Redesigning a minibinder for human Mucin-6

The binder covers a patch of human Mucin-6 (MUC6) built mainly from β-strands, with largely nonpolar side chains and a border of loops. It is an 89-residue minibinder that meets this surface mostly through its first helix.

Target sequence: GHCSLEGGSFVTTFDARPYRFHGTCTYILLQSPQLPEDGALMAVYDKSGVSHSETSLVAVVYLSRQDKIVISQDEVVTNNGEAKWLPYKTRNITVFRQTSTHLQMATSFGLELVVQLRPIFQAYVTVGPQFRGQTRGLCGNFNGDTTDDFTTSMGIAEGTASLFVDSWRAGNCPAALERETDPCS

Starting binder sequence: DTLRKLARTLYWLAVVLMWEAERAFEAGNFEEAFRLAEEAGELIEYAIKLAEEAIKEGDTDPETEELLKEAEKLAKEVERFIAKVAEEL

The two are predicted to dock like this:
């Protein structure tokens, strides 16, 4: 399954359902029982242009009980708050520079993340077949049916991307977002 | 510039950890909520120190000052949350 986070907040789910949203928060991309140690993949979005409605991806976070990996648009990679030189390896995760413009996080548990650093910060999430029907978040539920990919964190299938995306916020649109206007999805 | 970038990364992680701490609190897992919030607090204090050092070393990017203000605001929120959790322990 493939999920992509591209350009001006465009997402394509594991079931190939495309949508766009405008938000300046942290969002849950992927939760699944197939991720060890209560793992979750998250995305951070911030304002990206002169228009108040333009937002873009600024970081991807992999969070578990053991590892808290951040990959930022500024090419900073940390684990548990400490900056790391690449290639960086834990028991189950390797982060390395794939090309001059791309980083890859490879895992032993069927999650792969490729991050494009330039010209635009973008992310590509790949999951193995064991994840089928067992994902939640902005990347959808991976059940082969696009009609319920907008399932909220409460389990309600929505018809619009905005309600779906708002339900997957991981945090109060924090004070970091107040420099413009009251931040929300 | 390097200090600001690291500070920003730590700030984002602290935000995520506070979200996890709030979920743990809502589930009645008060020891886990406390642990996560303390970790978030440590990260945000470090982010504040890095941002302050960046300014001291001559970083004039307005994003650095904005990050410092946001980090200080989050630090106060974390302190309040820790106090709330401690009442449940």
């Amino acid at each position: 399954g493939h999920c992509s986070l591209e350009g001006g907040s465009f997402v394509t789910t594991f079931d190939a359902r495309p949508y766009r949203f405008h938000g300046t928060c942290t969002y849950i991309l992927l939760q699944s029982p197939q991720l060890p140690e209560d793992g979750a993949l998250m995305a951070v979005y911030d304002k990206s242009g002169v228009s108040h409605s333009e937002t873009s991806l600024v970081a991807v976070v992999y969070l578990s009980r053991q590892d808290k990996i951040v990959i930022s648009q500024d090419e900073v990679v940390t684990n548990n708050g400490e900056a790391k030189w690449l290639p960086y390896k834990t028991r189950n995760i390797t982060v390395f520079r794939q090309t001059s413009t791309h980083l890859q996080m490879a895992t032993s548990f069927g999650l792969e993340l490729v991050v494009q650093l330039r010209p635009i910060f973008q992310a590509y999430v790949t999951v193995g077949p064991q994840f089928r029907g067992q994902t939640r978040g902005l990347c959808g539920n991976f059940n082969g049916d696009t009609t319920d990919d907008f399932t909220t964190s409460m389990g309600i299938a929505e018809g619009t991307a905005s309600l779906f995306v708002d339900s997957w916020r991981a945090g109060n649109c924090p004070a970091a977002l107040e420099r413009e206007t009251d931040p929300c999805s | 510039d390097t200090l600001r970038k690291l500070a920003r990364t730590l700030y984002w992680l602290a935000v995520v950890l506070m979200w996890e701490a709030e979920r743990a609190f809502e589930a009645g897992n008060f020891e886990e909520a406390f642990r996560l919030a303390e970790e978030a607090g440590e990260l945000i204090e470090y982010a504040i120190k890095l941002a302050e050092e960046a300014i001291k070393e001559g970083d004039t990017d307005p994003e650095t000052e904005e990050l410092l203000k946001e980090a200080e605001k989050l630090a106060k929120e974390v302190e309040r949350f820790i106090a709330k959790v401690a009442e449940e322990l």

All structures here, and all judgments of whether a mutation strengthens, weakens or preserves binding, come from computation rather than measurement. Each candidate is compared with the parent sequence, the best design so far. Residues belong to the binder unless identified as the target's.

1. The first candidate is T2R+T9V+V15S, all in helix 1. T9 rests on target V70, V76 and T78, while T2 and V15 have no lasting contacts. The change does not alter predicted affinity, and the parent sequence stays. The binder shifts: V9 meets target V70 and V77, R2 forms a salt bridge with target E75, and S15 hydrogen-bonds to the backbone of target N172. These gains may be offset as L13 leaves target K68 and R35 nears the like-charged target R65.

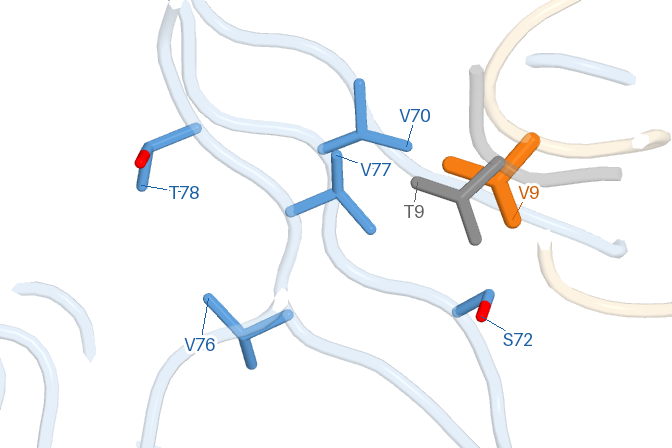
T9V beside target V70, V76, V77 and T78, with the old side chain gray, the new one orange and target residues blue. In every panel, a dashed line is a polar contact in that particular model; the text goes by what most predictions agree on, which may be fewer bonds.

2. T9L places leucine where threonine lies against target V70, V76 and T78. Predicted binding is worse than that of the parent sequence, and the mutation is dropped. L9 reaches target V70 and S72 but loses the other two partners, suggesting that a longer side chain fits poorly.

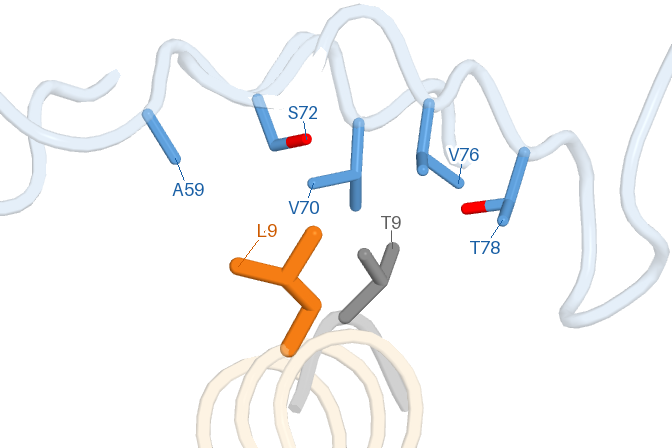
T9L among target V70, S72, V76 and T78.

3. T9V+Y46F changes the same threonine and a helix 2 tyrosine that grazes target G81. The computed binding outlook is strongly positive, and this becomes the parent sequence. V9 keeps all of threonine's partners, while F46 makes no stable contact. Valine has threonine's branched shape with a methyl replacing the hydroxyl, which plausibly suits the target's valines, although this candidate cannot separate the two mutations.

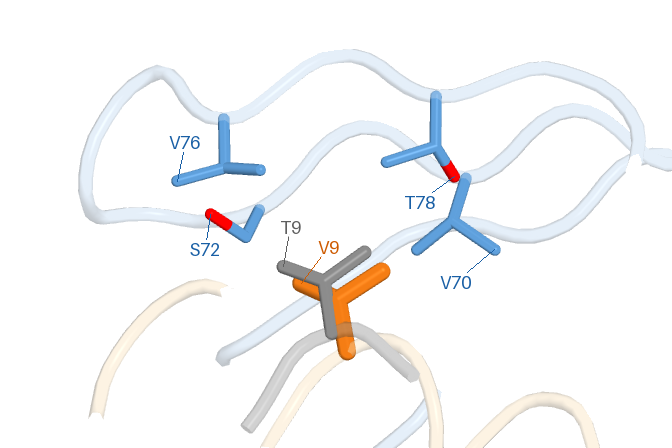
T9V with target V70, S72, V76 and T78.

4. R23Y+F46Y replaces a residue in each of helices 1 and 2, neither in steady contact with the target. The change leaves modelled affinity about the same and is not kept. Y23 stays free, and Y46 brushes target G81 again. Since the earlier gain survives without F46, V9 is its likelier source.

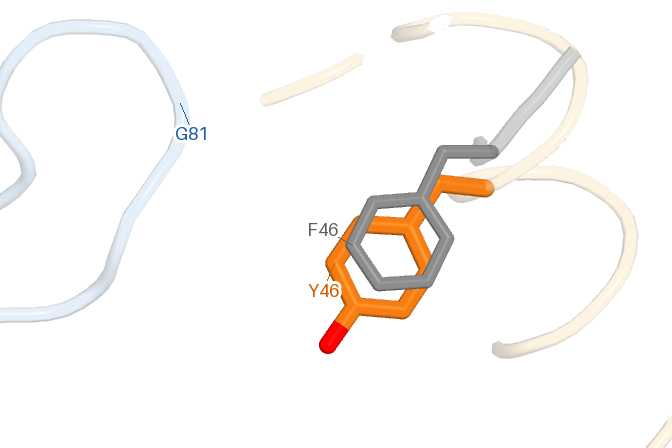
F46Y near target G81.

5. F46Y+L50W alters two helix 2 residues that lack regular target partners. Binding is predicted to be far worse than that of the parent sequence, which is retained. W50 hydrogen-bonds to the backbone of target G81, and Y46 presses against target G81 and E82. However, the binder moves, separating V9 from target V76 and T78, and W12 from target V58. F46Y was tolerated in candidate 4, so the bulky tryptophan probably causes the displacement.

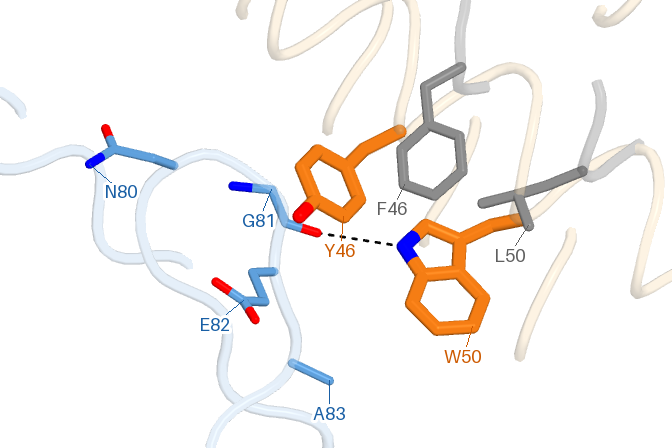
F46Y+L50W beside target N80, G81, E82 and A83.

6. R23L+F46Y again changes two residues without steady contacts. The computed outlook is slightly positive, giving a new parent sequence that differs from the start by T9V+R23L. L23 finds no consistent partner and Y46 only skims target G81, so the contacts do not explain the small gain.

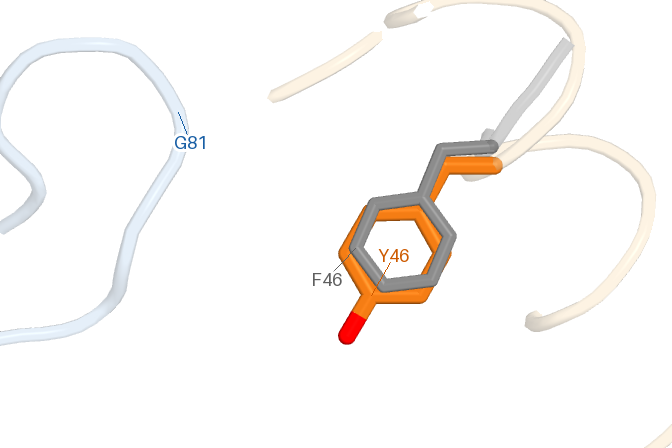
F46Y alongside target G81.

7. L23K puts a positive charge in place of that unengaged leucine. It does not appreciably alter predicted affinity, so L23 remains. K23 just reaches target Q31, probably too lightly to matter.

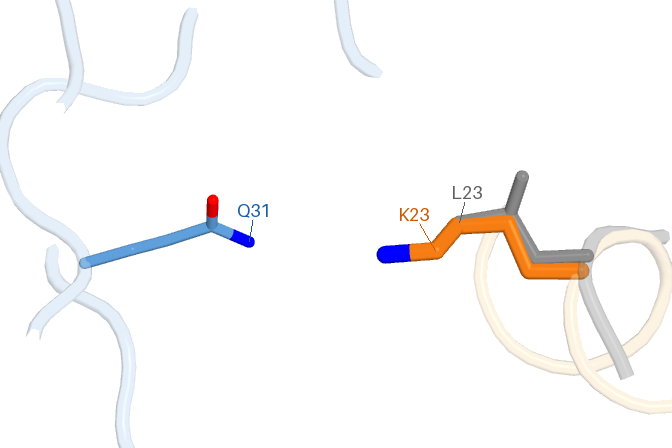
L23K near target Q31.

8. V9S+W19Y changes two helix 1 residues: V9 sits on target V70, V76 and T78, and W19 covers target I28, M42, A170 and G171. Modelled binding is worse than that of the parent sequence, and neither mutation is kept. S9 trades its packing for a hydrogen bond to target T78, and Y19 loses target M42. Despite new contacts elsewhere, W12 also leaves target A59 and V16 leaves target T26. Reduced nonpolar packing is a likely cause, with each mutation's share unknown.

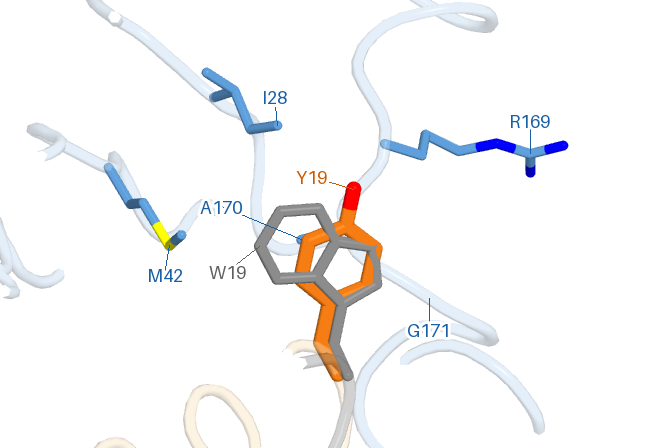
W19Y among target I28, M42, A170 and G171.

9. V15I+L23R enlarges a helix 1 valine that grazes target A170 and restores arginine at the contact-free position 23. The predicted outlook is neutral, and the parent sequence stands. I15 only brushes target G171 and N172, and R23 has no steady partner, consistent with both lying at the rim of the interface.

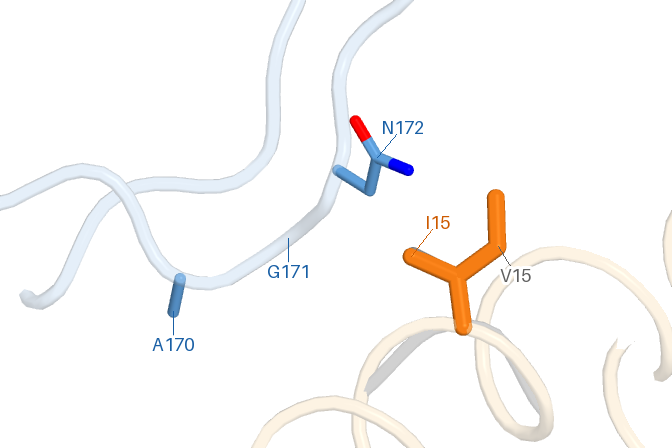
V15I near target A170, G171 and N172.

10. W19F+L23R pairs the same reversion with a smaller ring in place of the tryptophan on target I28, M42, A170 and G171. Expected affinity is essentially unchanged, and the candidate is set aside. F19 holds target I28 and A170, while R23 lightly touches target I28 and Q31. A smaller nonpolar ring apparently supplies enough packing here.

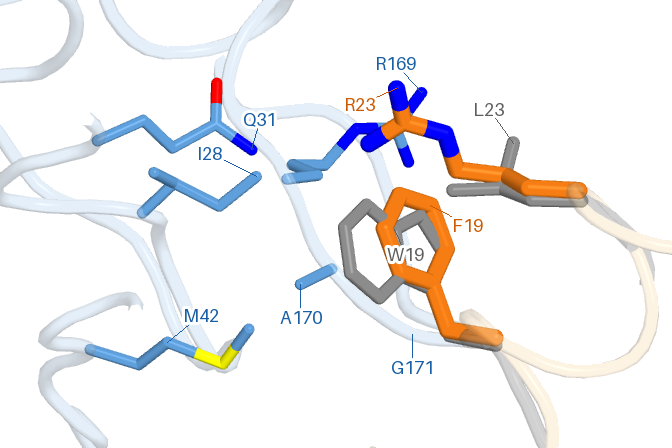
W19F+L23R with target I28, Q31, M42 and A170.

11. L10S shortens a helix 1 leucine that lies against target G81. Predicted binding is far worse than that of the parent sequence, so L10 stays. S10 scarcely reaches the glycine and E39 loses its packing against target K68, although L13 gains target N80. Glycine has no side chain, so covering it may require the reach of a large nonpolar residue. Leucine may also help brace the binder's helices.

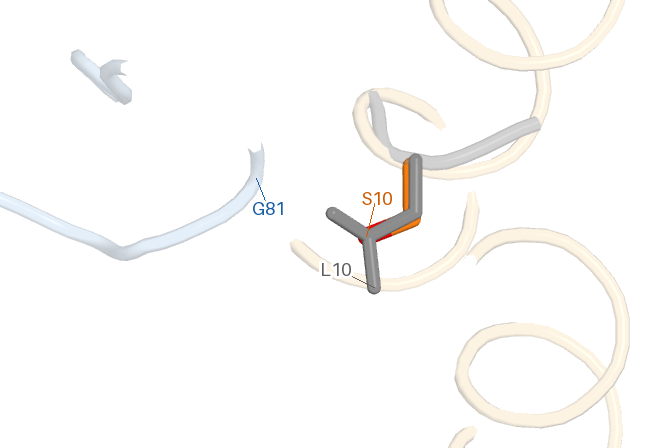
L10S beside target G81.

12. V16I+L23R extends the helix 1 valine that contacts target T26, M42 and L63, and replaces the unengaged L23. The computed outlook is slightly positive, and both mutations enter the parent sequence. I16 keeps those partners and adds target V61, while E20 loses target L63 and R23 remains free. The extra methyl group may fill nonpolar space, though V16I is not tested alone.

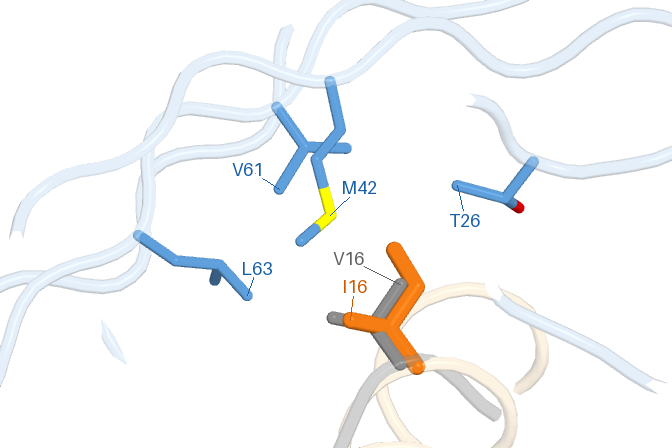
V16I among target T26, M42, V61 and L63.

13. Y46K replaces the helix 2 tyrosine that skims target G81. The mutation slightly increases predicted affinity and is carried forward. K46 hydrogen-bonds to the backbone of target G81. Its slender, flexible chain probably lets the amino group reach the carbonyl oxygen without crowding the loop.

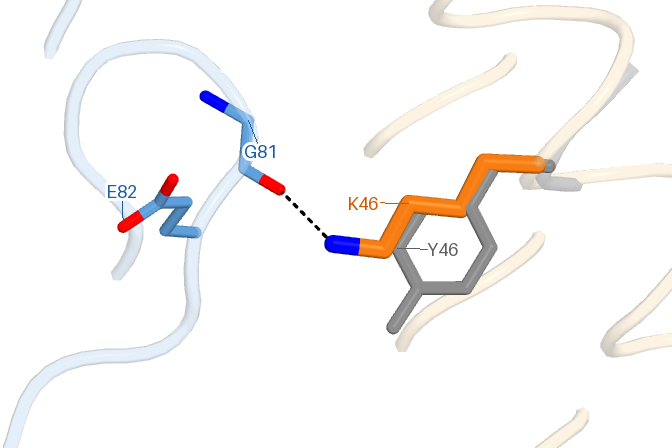
Y46K beside target G81 and E82.

14. L13F+I16V+K46Y enlarges L13, which rests on target K68 from helix 1. It also reverts I16, now on target T26, M42 and V61, and K46, bonded to target G81. Modelled binding is far worse than that of the parent sequence, which is kept. F13 spreads over target K68, N80 and G81, V16 exchanges target T26 for target L63, and W19 picks up target M42. The hydrogen bond from position 46 disappears, as does the salt bridge between E39 and target K68. The reversions undo only slight gains, so phenylalanine's bulk is suspect, but its effect is not isolated.

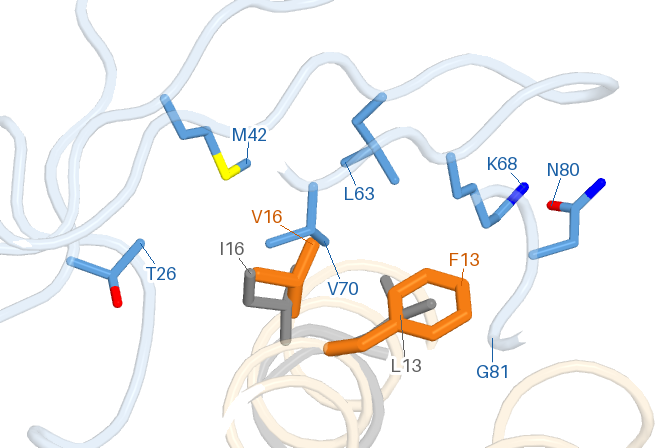
L13F+I16V with target T26, M42, L63, K68, N80 and G81.

The best design is candidate 13, which carries T9V+V16I+Y46K. It is predicted to bind far better than the starting binder, and its interface is modelled with confidence.

Final binder sequence: DTLRKLARVLYWLAVILMWEAERAFEAGNFEEAFRLAEEAGELIEKAIKLAEEAIKEGDTDPETEELLKEAEKLAKEVERFIAKVAEEL

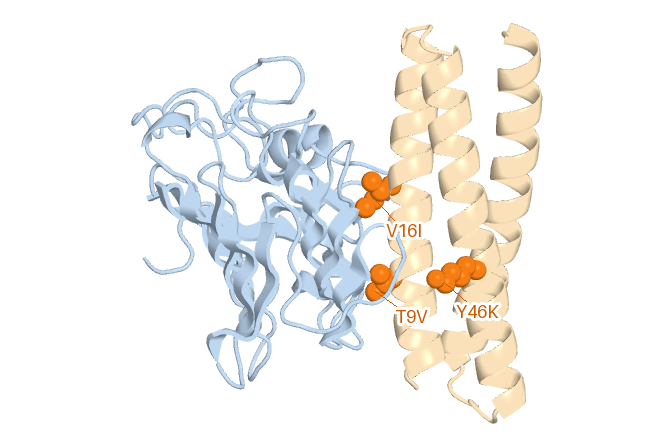
The whole final complex, with the target pale blue, the binder pale orange and side chains that differ from the start as orange spheres.

For this target, the predictions favor a first helix whose nonpolar side chains are sized to the strands beneath. Position 9 suits a compact, branched valine against target V70, V76 and T78, and position 16 suits isoleucine against target T26, M42 and V61. W12, never varied, covers target V44, V58 and A59, while position 19 accepts tryptophan or, apparently, phenylalanine over target I28 and A170. Target G81 is best met by leucine at position 10 and a hydrogen bond from lysine at position 46. Target K68 is held by L13, L17 and a salt bridge from E39. Positions 15 and 23 appear more tolerant.

The predictions disfavor leucine at position 9 and serine at position 10. Less certainly, because the mutations came in combination, they disfavor V9S+W19Y and bulky rings at positions 13 and 50. New contacts at the rim seem to offer little when they pull helix 1 off its packing.